The target is a calcium-binding protein from Bacillaceae.

Target sequence: MLNITKDLTDEFDIGRNWISIIQESVTFPFKAEVGDWQEWGSPVQEGDQVKVHRIDDFYDNLYGLIVNTRLGRKKYHLPLVDLEPIDLSKEQAAVIDDYKVWFSNR

Starting antibody Fv, with heavy (HC) and light (LC) chains each numbered sequentially: VH: QVQLVQSGAEVKKPGASVKVSCKASGYSLTGYRIHWVRQAPGQGLEWMGWIIFKFDLKNYTQMFQGRVTMTRDTSISTAYMEVSRLRSDDTAVYYCAREDTQQSHPFAMDVWGKGTTVTVSS VL: QSALTQPPSASGSPGQSVTISCTGTSSDIGKYKYVSWYQQHPGKAPKLMIYEVSKRPSGVPDRFSGSKSGNTASLTVSGLQAEDEADYYCSSLVGRPQIVFGGGTKLTVL

Structure prediction before any mutation:
Amino acid sequence: MLNITKDLTDEFDIGRNWISIIQESVTFPFKAEVGDWQEWGSPVQEGDQVKVHRIDDFYDNLYGLIVNTRLGRKKYHLPLVDLEPIDLSKEQAAVIDDYKVWFSNR
Amino acid sequence: QVQLVQSGAEVKKPGASVKVSCKASGYSLTGYRIHWVRQAPGQGLEWMGWIIFKFDLKNYTQMFQGRVTMTRDTSISTAYMEVSRLRSDDTAVYYCAREDTQQSHPFAMDVWGKGTTVTVSS
Amino acid sequence: QSALTQPPSASGSPGQSVTISCTGTSSDIGKYKYVSWYQQHPGKAPKLMIYEVSKRPSGVPDRFSGSKSGNTASLTVSGLQAEDEADYYCSSLVGRPQIVFGGGTKLTVL
């Protein structure tokens, strides 16, 4: 049996704090372009434009923060780090960029 | 106490499909990635892909060329893996395994199902 | 190619130490710390022995240890016992984000 301890890392606490920061700072919904997305056979492809409706209250150890999006009429969960905002203000887009920089260096 | 319970053995003809289930016994798979790994008779382990149980977010190896579909049903804590257009060289034991996404030990498959034997023969 | 190379077999006498290598590339083992080792007895599911290069899950004896240097990870089994006779597989993260296994090493206890 694997009993990996409940060692909390600052990463998960910090990652969940980003949810609050982004929700308070960024207007939803917003449009984004899908960046480097490599799931083979995915209906969502690099260059697609999605509408980002909300951020999920969940931090994944691989993908970080997950957002709920729409491509046309279909809903998709995508990592926020794989999205580039296209209709946010400069200040709001900077909040997303700051999150991405933190996630890259976590 | 912590188990992944897989569906029973299957015998299929070439060209058919098989869908294997993997159920958490008495707990939720929220917070886990479910991996699927197969092993042909006398061969090594071959990673097929994963699904993040909460989000239905998937990643498959390209080798299956769109023949593999991974899904889940959150209401019954069950993941599924389906292989279509079966060939004789798909004969293998198919394992599911879990990975905790909420701990600092990513890519550690800590609990494995017992495996589901799929035999493809005419 | 991102396949991990393991020797097909290894052996040792009871009480001795055996090291099993797992050689990859700068795109997998050389890049990521997410290297695991699995033990598989005949007819059984694999069991996680080492994760994150060198960490042991609860219940795995401390005579199992892991390390890596450059593109090569190693599993060392010290104080070899009869029940250690099994197949051993390494795995590593590769690319975004897939997992690759080594070909396996059959460990024989002489």
């Amino acid at each position: 049996m694997l009993n990996i301890t409940k060692d909390l890392t600052d990463e998960f606490d910090i990652g969940r704090n980003w949810i609050s920061i982004i929700q308070e700072s960024v207007t939803f919904p917003f449009k984004a372009e899908v960046g480097d997305w490599q799931e083979w056979g995915s209906p969502v492809q690099e260059g697609d434009q999605v509408k980002v409706h909300r951020i999920d209250d969940f931090y994944d150890n691989l993908y970080g923060l997950i957002v709920n999006t729409r491509l046309g009429r279909k809903k998709y969960h995508l990592p926020l780090v794989d999205l580039e905002p296209i209709d946010l203000s400069k200040e709001q887009a900077a909040v997303i960029d700051d999150y991405k920089v933190w996630f890259s260096n976590r | 106490q912590v188990q992944l319970v897989q569906s029973g053995a299957e015998v299929k003809k070439p060209g058919a499909s098989v869908k294997v289930s993997c159920k958490a016994s008495g707990y939720s798979l929220t917070g886990y990635r479910i991996h699927w790994v197969r092993q042909a008779p006398g061969q090594g382990l071959e990673w097929m892909g994963w699904i993040i149980f909460k989000f239905d977010l998937k990643n498959y190896t390209q080798m299956f060329q769109g023949r593999v579909t991974m899904t889940r049903d959150t209401s019954i804590s069950t993941a599924y893996m389906e292989v279509s257009r079966l060939r004789s060289d798909d004969t293998a034991v198919y394992y599911c395994a879990r990975e905790d996404t909420q701990q600092s030990h990513p890519f550690a498959m800590d609990v494995w199902g017992k495996g589901t034997t799929v035999t493809v023969s005419s | 190619q991102s396949a991990l190379t393991q020797p097909p077999s290894a052996s040792g006498s009871p009480g001795q130490s055996v090291t099993i290598s797992c050689t990859g590339t700068s795109s997998d083992i050389g890049k990521y710390k997410y290297v695991s080792w699995y033990q598989q007895h005949p007819g059984k599911a694999p069991k996680l022995m080492i994760y994150e290069v060198s960490k042991r899950p609860s219940g795995v004896p401390d005579r199992f240890s892991g390390s890596k240097s450059g593109n090569t990870a190693s599993l060392t089994v010290s104080g070899l016992q009869a029940e250690d006779e099994a197949d051993y597989y390494c795995s590593s993260l590769v690319g975004r984000p897939q997992i690759v296994f080594g070909g396996g090493t059959k460990l024989t206890v002489l």

All structures and outcomes described here are model predictions, and none is an experimental measurement.

The first design carries HC Arg33Lys, in CDR-H1, and ranks worse than the starting antibody. HC Arg33 forms a salt bridge with target Asp60, hydrogen bonds to Asn61 and lies against Leu62, engaging a continuous stretch of one target loop. With lysine, the model cannot place the binder with confidence. The positive charge is preserved, so the loss probably reflects the reach and shape of arginine, whose flat guanidinium group can serve several partners at once. The starting antibody remains the current lead.

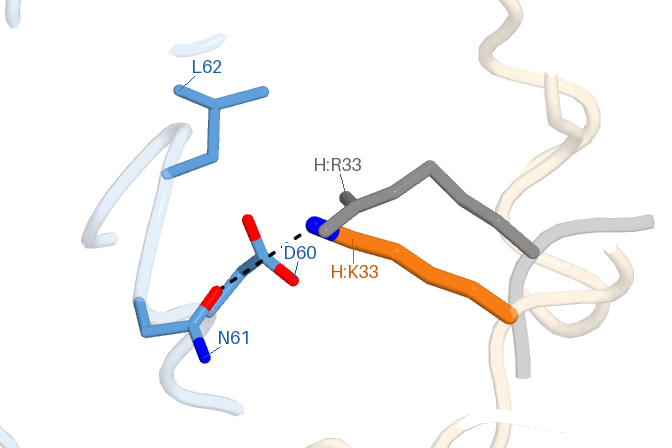
HC Arg33Lys beside target Asp60, Asn61 and Leu62, with the old side chain in gray, the new one in orange and target residues in blue. In every panel, a dashed line is a polar contact in that particular model; the text follows the consensus of the predictions, so the two can differ.

With HC Phe55Leu, in CDR-H2, the design ranks far worse. The phenylalanine rests against target Asp56 and Phe58 in the loop and against Ile66 and His77 on the strands. No reliable arrangement of the complex emerges for leucine. Although it is also hydrophobic, leucine is smaller and has no flat face, and it likely cannot span this patch as the ring does. HC Phe55 is retained.

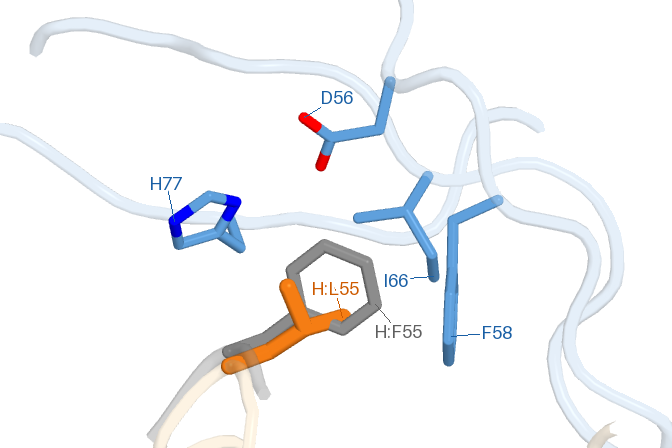
HC Phe55Leu with target Asp56, Phe58, Ile66 and His77.

The framework edit LC Tyr51Trp leaves the ranking about the same. Neither aromatic side chain is in steady contact with the target. Elsewhere, LC Arg96 gains a hydrogen bond and packing with target Gln38, but this brings no evident advantage, and the edit is not carried forward.

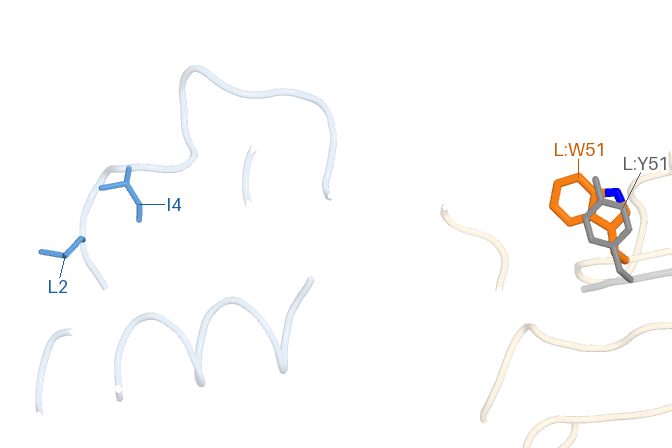
LC Tyr51Trp with target Leu2 and Ile4.

HC Leu57Asp, in CDR-H2, produces a design that ranks far worse. The leucine only grazes target Trp37, Tyr63, Ile66 and His77, and the aspartate version has no dependable docked structure. These neighbours are largely aromatic or aliphatic, so a plausible cost is that of stripping water from a carboxylate without giving it a good partner. Even a lightly engaged position can be sensitive to chemistry. The lead keeps its leucine.

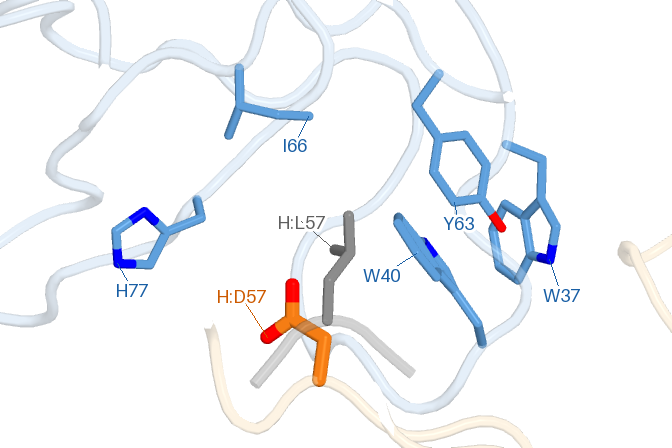
HC Leu57Asp with target Trp37, Trp40, Tyr63, Ile66 and His77.

In the same CDR, HC Lys54Arg ranks about level with the current lead. Lysine lies against target Phe58, and arginine preserves that contact while adding a salt bridge to Asp56. The new ion pair may yield little because both charges give up favorable interactions with water to form it. Either long, basic side chain is tolerated, and lysine stays.

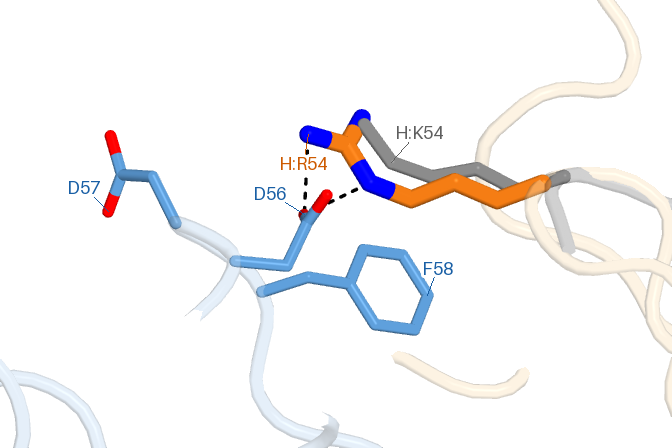
HC Lys54Arg with target Asp56, Asp57 and Phe58.

Turning to CDR-H3, HC Gln103Glu makes no appreciable difference to the ranking. The glutamine hydrogen bonds to target Asn61 through its backbone, whereas the glutamate merely brushes Phe12 and Asn61. It appears that neither this particular bond nor a neutral side chain is essential here. The edit is set aside.

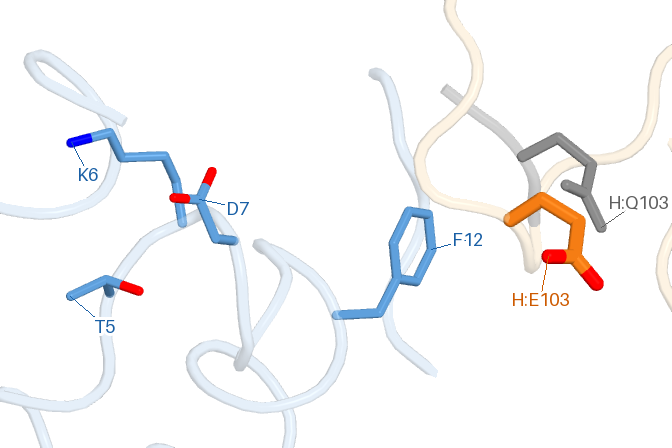
HC Gln103Glu with target Thr5, Lys6, Asp7 and Phe12.

The design with HC Leu57Met ranks better. Where leucine makes only glancing contact, methionine settles against target Tyr63, Ile66, His77 and Pro79. Its longer, unbranched and flexible side chain presumably reaches a surface that leucine cannot fit closely. Taken with the aspartate result, this suggests a site that rewards nonpolar character and sufficient reach. This design becomes the current lead.

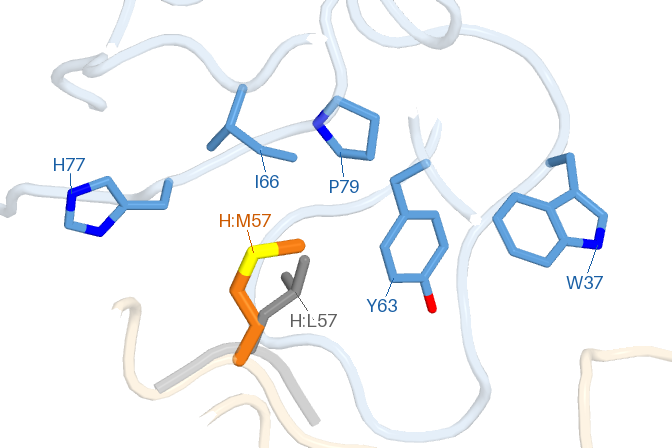
HC Leu57Met with target Trp37, Tyr63, Ile66, His77 and Pro79.

Adding HC Pro106Ile, in CDR-H3, gives a design that ranks better than the lead carrying HC Met57 alone. In that lead the proline scarcely reaches target Asn61, while isoleucine packs against both Asn61 and Leu62. The backbone of neighbouring HC His105 also gains a hydrogen bond to Asn61. The benefit could come from the added nonpolar surface, from releasing proline's constraint on the backbone, or from both. HC Ile106 joins HC Met57 in the current lead.

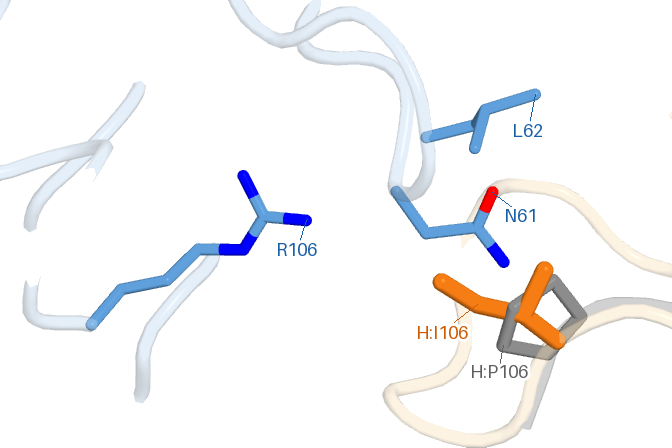
HC Pro106Ile with target Asn61, Leu62 and Arg106.

On this background, HC Gln103Gly ranks far worse. The backbone hydrogen bond from HC Gln103 to target Asn61 disappears, as does the one from HC His105, and the glycine makes no lasting contact. A new salt bridge between HC Lys54 and target Asp56 does not compensate. Since glutamate also gave up the bond at position 103 without penalty, a likelier explanation is that glycine makes CDR-H3 too flexible to hold its shape. Glutamine is kept.

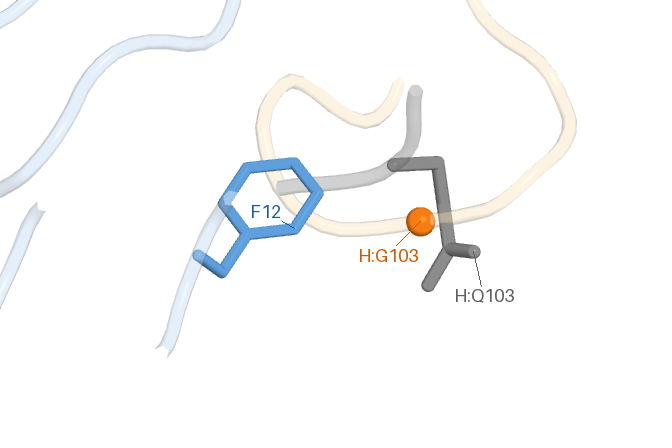
HC Gln103Gly with target Phe12.

A worse ranking follows HC Thr101Ala, also in CDR-H3. The backbone of the threonine hydrogen bonds to both the main chain and the side chain of target Asn61. Alanine keeps only the main-chain pairing, and HC His105 loses its bond to Asn61 as well. Because the lost bonds belong to the binder's backbone, the small, branched threonine side chain probably helps indirectly by holding the loop in position. The lead is unchanged.

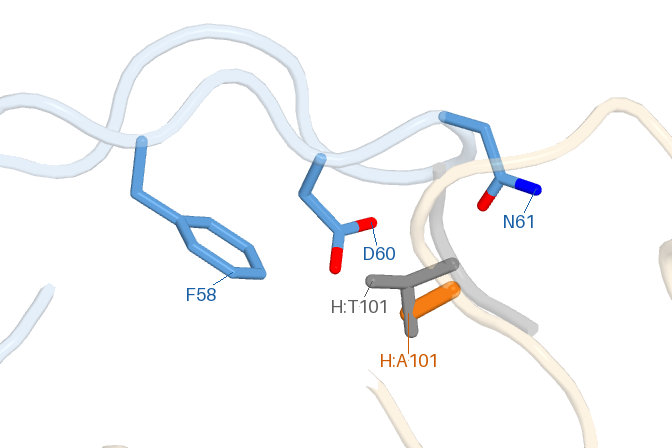
HC Thr101Ala with target Phe58, Asp60 and Asn61.

Back in CDR-H2, HC Ile52Arg ranks worse than the current lead. Isoleucine sits against target Tyr63, and arginine trades that contact for a salt bridge with Asp60. Meanwhile, the backbone of HC Thr101 loses its hydrogen bond to the side chain of target Asn61. A long, charged residue may crowd this area, and the salt bridge may add little to an aspartate that HC Arg33 already serves. The edit is dropped.

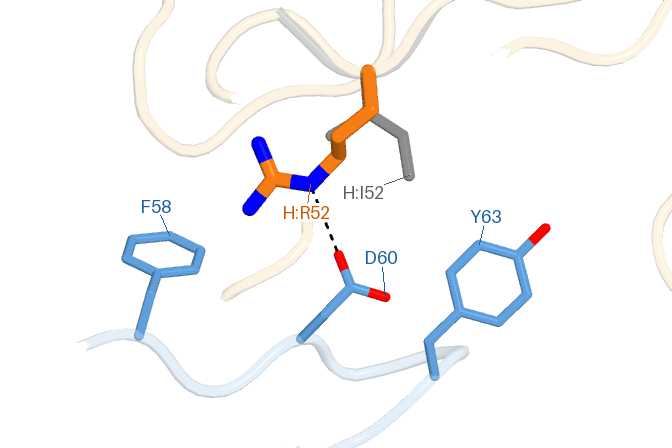
HC Ile52Arg with target Phe58, Asp60 and Tyr63.

At the same position, HC Ile52Val ranks better. Valine maintains the packing against target Tyr63 despite being one carbon smaller, and the gains appear nearby: HC Trp50 now hydrogen bonds to Tyr63, and HC Thr101 comes up against Asp60. Trimming the side chain seems to let the target loop seat more closely, which also fits the poorer result with bulky arginine. The current lead now carries HC Val52, Met57 and Ile106.

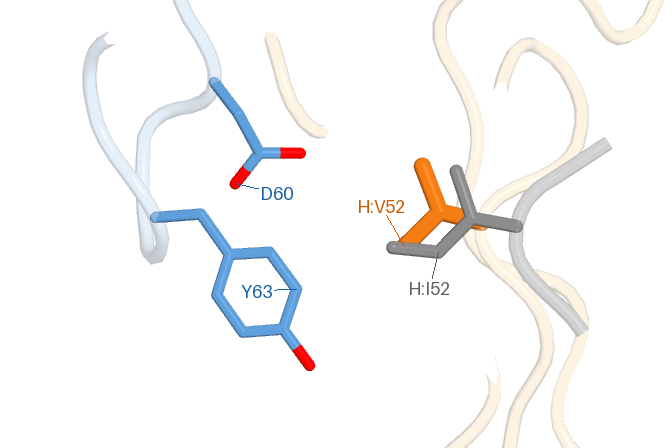
HC Ile52Val with target Asp60 and Tyr63.

LC Ser58Asp, in CDR-L2, ranks neither noticeably better nor worse. The serine has no persistent contact with the target, and neither does the aspartate, so the added charge presumably faces solvent. The lead retains serine.

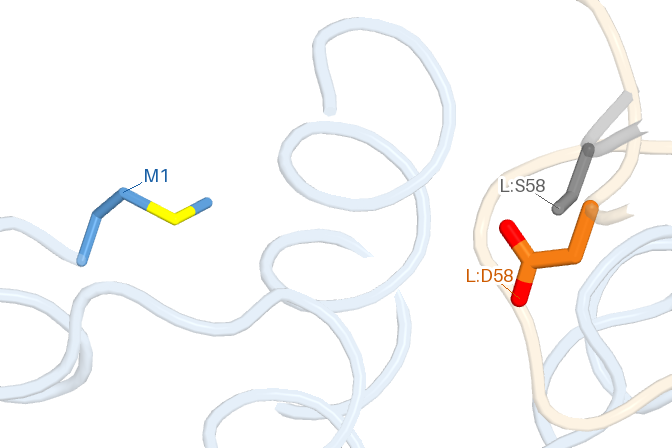
LC Ser58Asp with target Met1.

HC Gln103Gly, now made in the lead containing HC Val52, ranks worse. This time the glycine preserves the backbone hydrogen bond to target Asn61, so the contacts do not account for the drop. The penalty is milder than before, but its recurrence is consistent with a cost of extra flexibility in CDR-H3. Glutamine again stays.

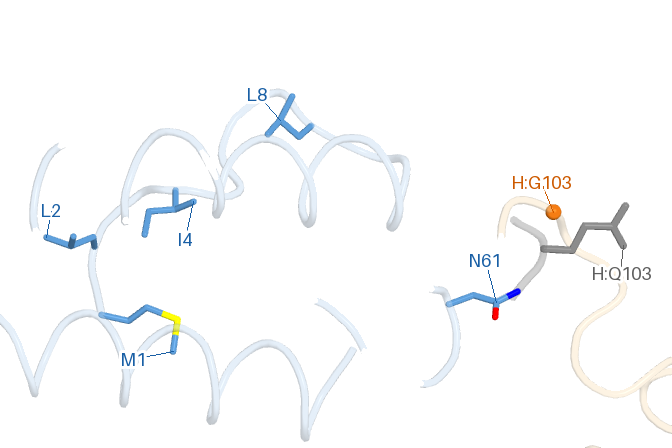
HC Gln103Gly with target Met1, Leu2, Ile4, Leu8 and Asn61.

The design bearing HC Thr101Lys ranks far worse. In the current lead, the threonine packs against target Asp60 while its backbone hydrogen bonds to Asn61. With lysine, the prediction settles on no trustworthy binding mode. A positive charge near Asp60 might seem complementary, but the long side chain probably does not fit where the two backbones approach so closely. Both the smaller alanine and the larger lysine fall short of threonine, which is retained.

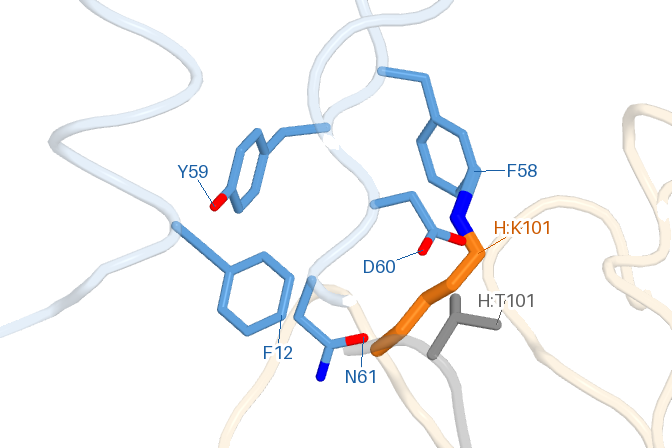
HC Thr101Lys with target Phe12, Phe58, Tyr59, Asp60 and Asn61.

The best design overall combines HC Ile52Val, HC Leu57Met and HC Pro106Ile. It ranks far better than the starting antibody, and its predicted interface is moderately confident.

Final sequence: VH: QVQLVQSGAEVKKPGASVKVSCKASGYSLTGYRIHWVRQAPGQGLEWMGWIVFKFDMKNYTQMFQGRVTMTRDTSISTAYMEVSRLRSDDTAVYYCAREDTQQSHIFAMDVWGKGTTVTVSS VL: QSALTQPPSASGSPGQSVTISCTGTSSDIGKYKYVSWYQQHPGKAPKLMIYEVSKRPSGVPDRFSGSKSGNTASLTVSGLQAEDEADYYCSSLVGRPQIVFGGGTKLTVL

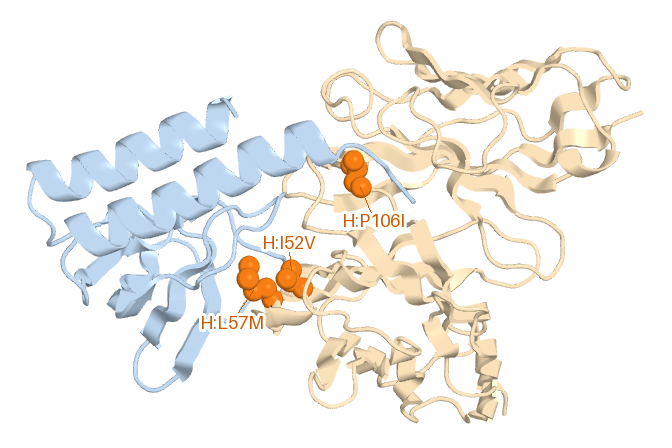
The whole final complex, with the target in pale blue, the binder in pale orange and the side chains that differ from the start as orange spheres.

The predictions favor a binder that grips the target loop from Asp56 to Tyr63 and covers the adjoining strand residues Ile66, His77 and Pro79, mainly with its heavy chain. On the polar side, target Asp60 and Asn61 are best served by arginine at HC 33 and by the CDR-H3 backbone at HC 100, 101 and 103. Threonine is preferred at HC 101, while HC 103 accepts glutamine or glutamate. Isoleucine is favored over proline at HC 106, although its direct contacts are not evident in the final model.

On the nonpolar side, the predictions favor an aromatic ring at HC 55, a long, flexible methionine at HC 57 and a compact valine at HC 52 against target Tyr63. HC Trp50 and Phe107 cover target Leu62, and HC Gln102 and either lysine or arginine at HC 54 lie against Phe58. Target Glu39 and Trp40 provide further contacts for HC Asn59, HC Gln62 and LC Arg96. These supporting positions are untested apart from HC 54.

The edits to avoid, according to the predictions, are lysine for HC Arg33, leucine for HC Phe55, glycine at HC 103, alanine at HC 101, and the charged residues tried at the close-fitting HC 52, 57 and 101. Extra salt bridges and light-chain edits away from the contact surface bring no predicted gain here, whereas every improvement comes from adjusting the size and shape of a nonpolar side chain.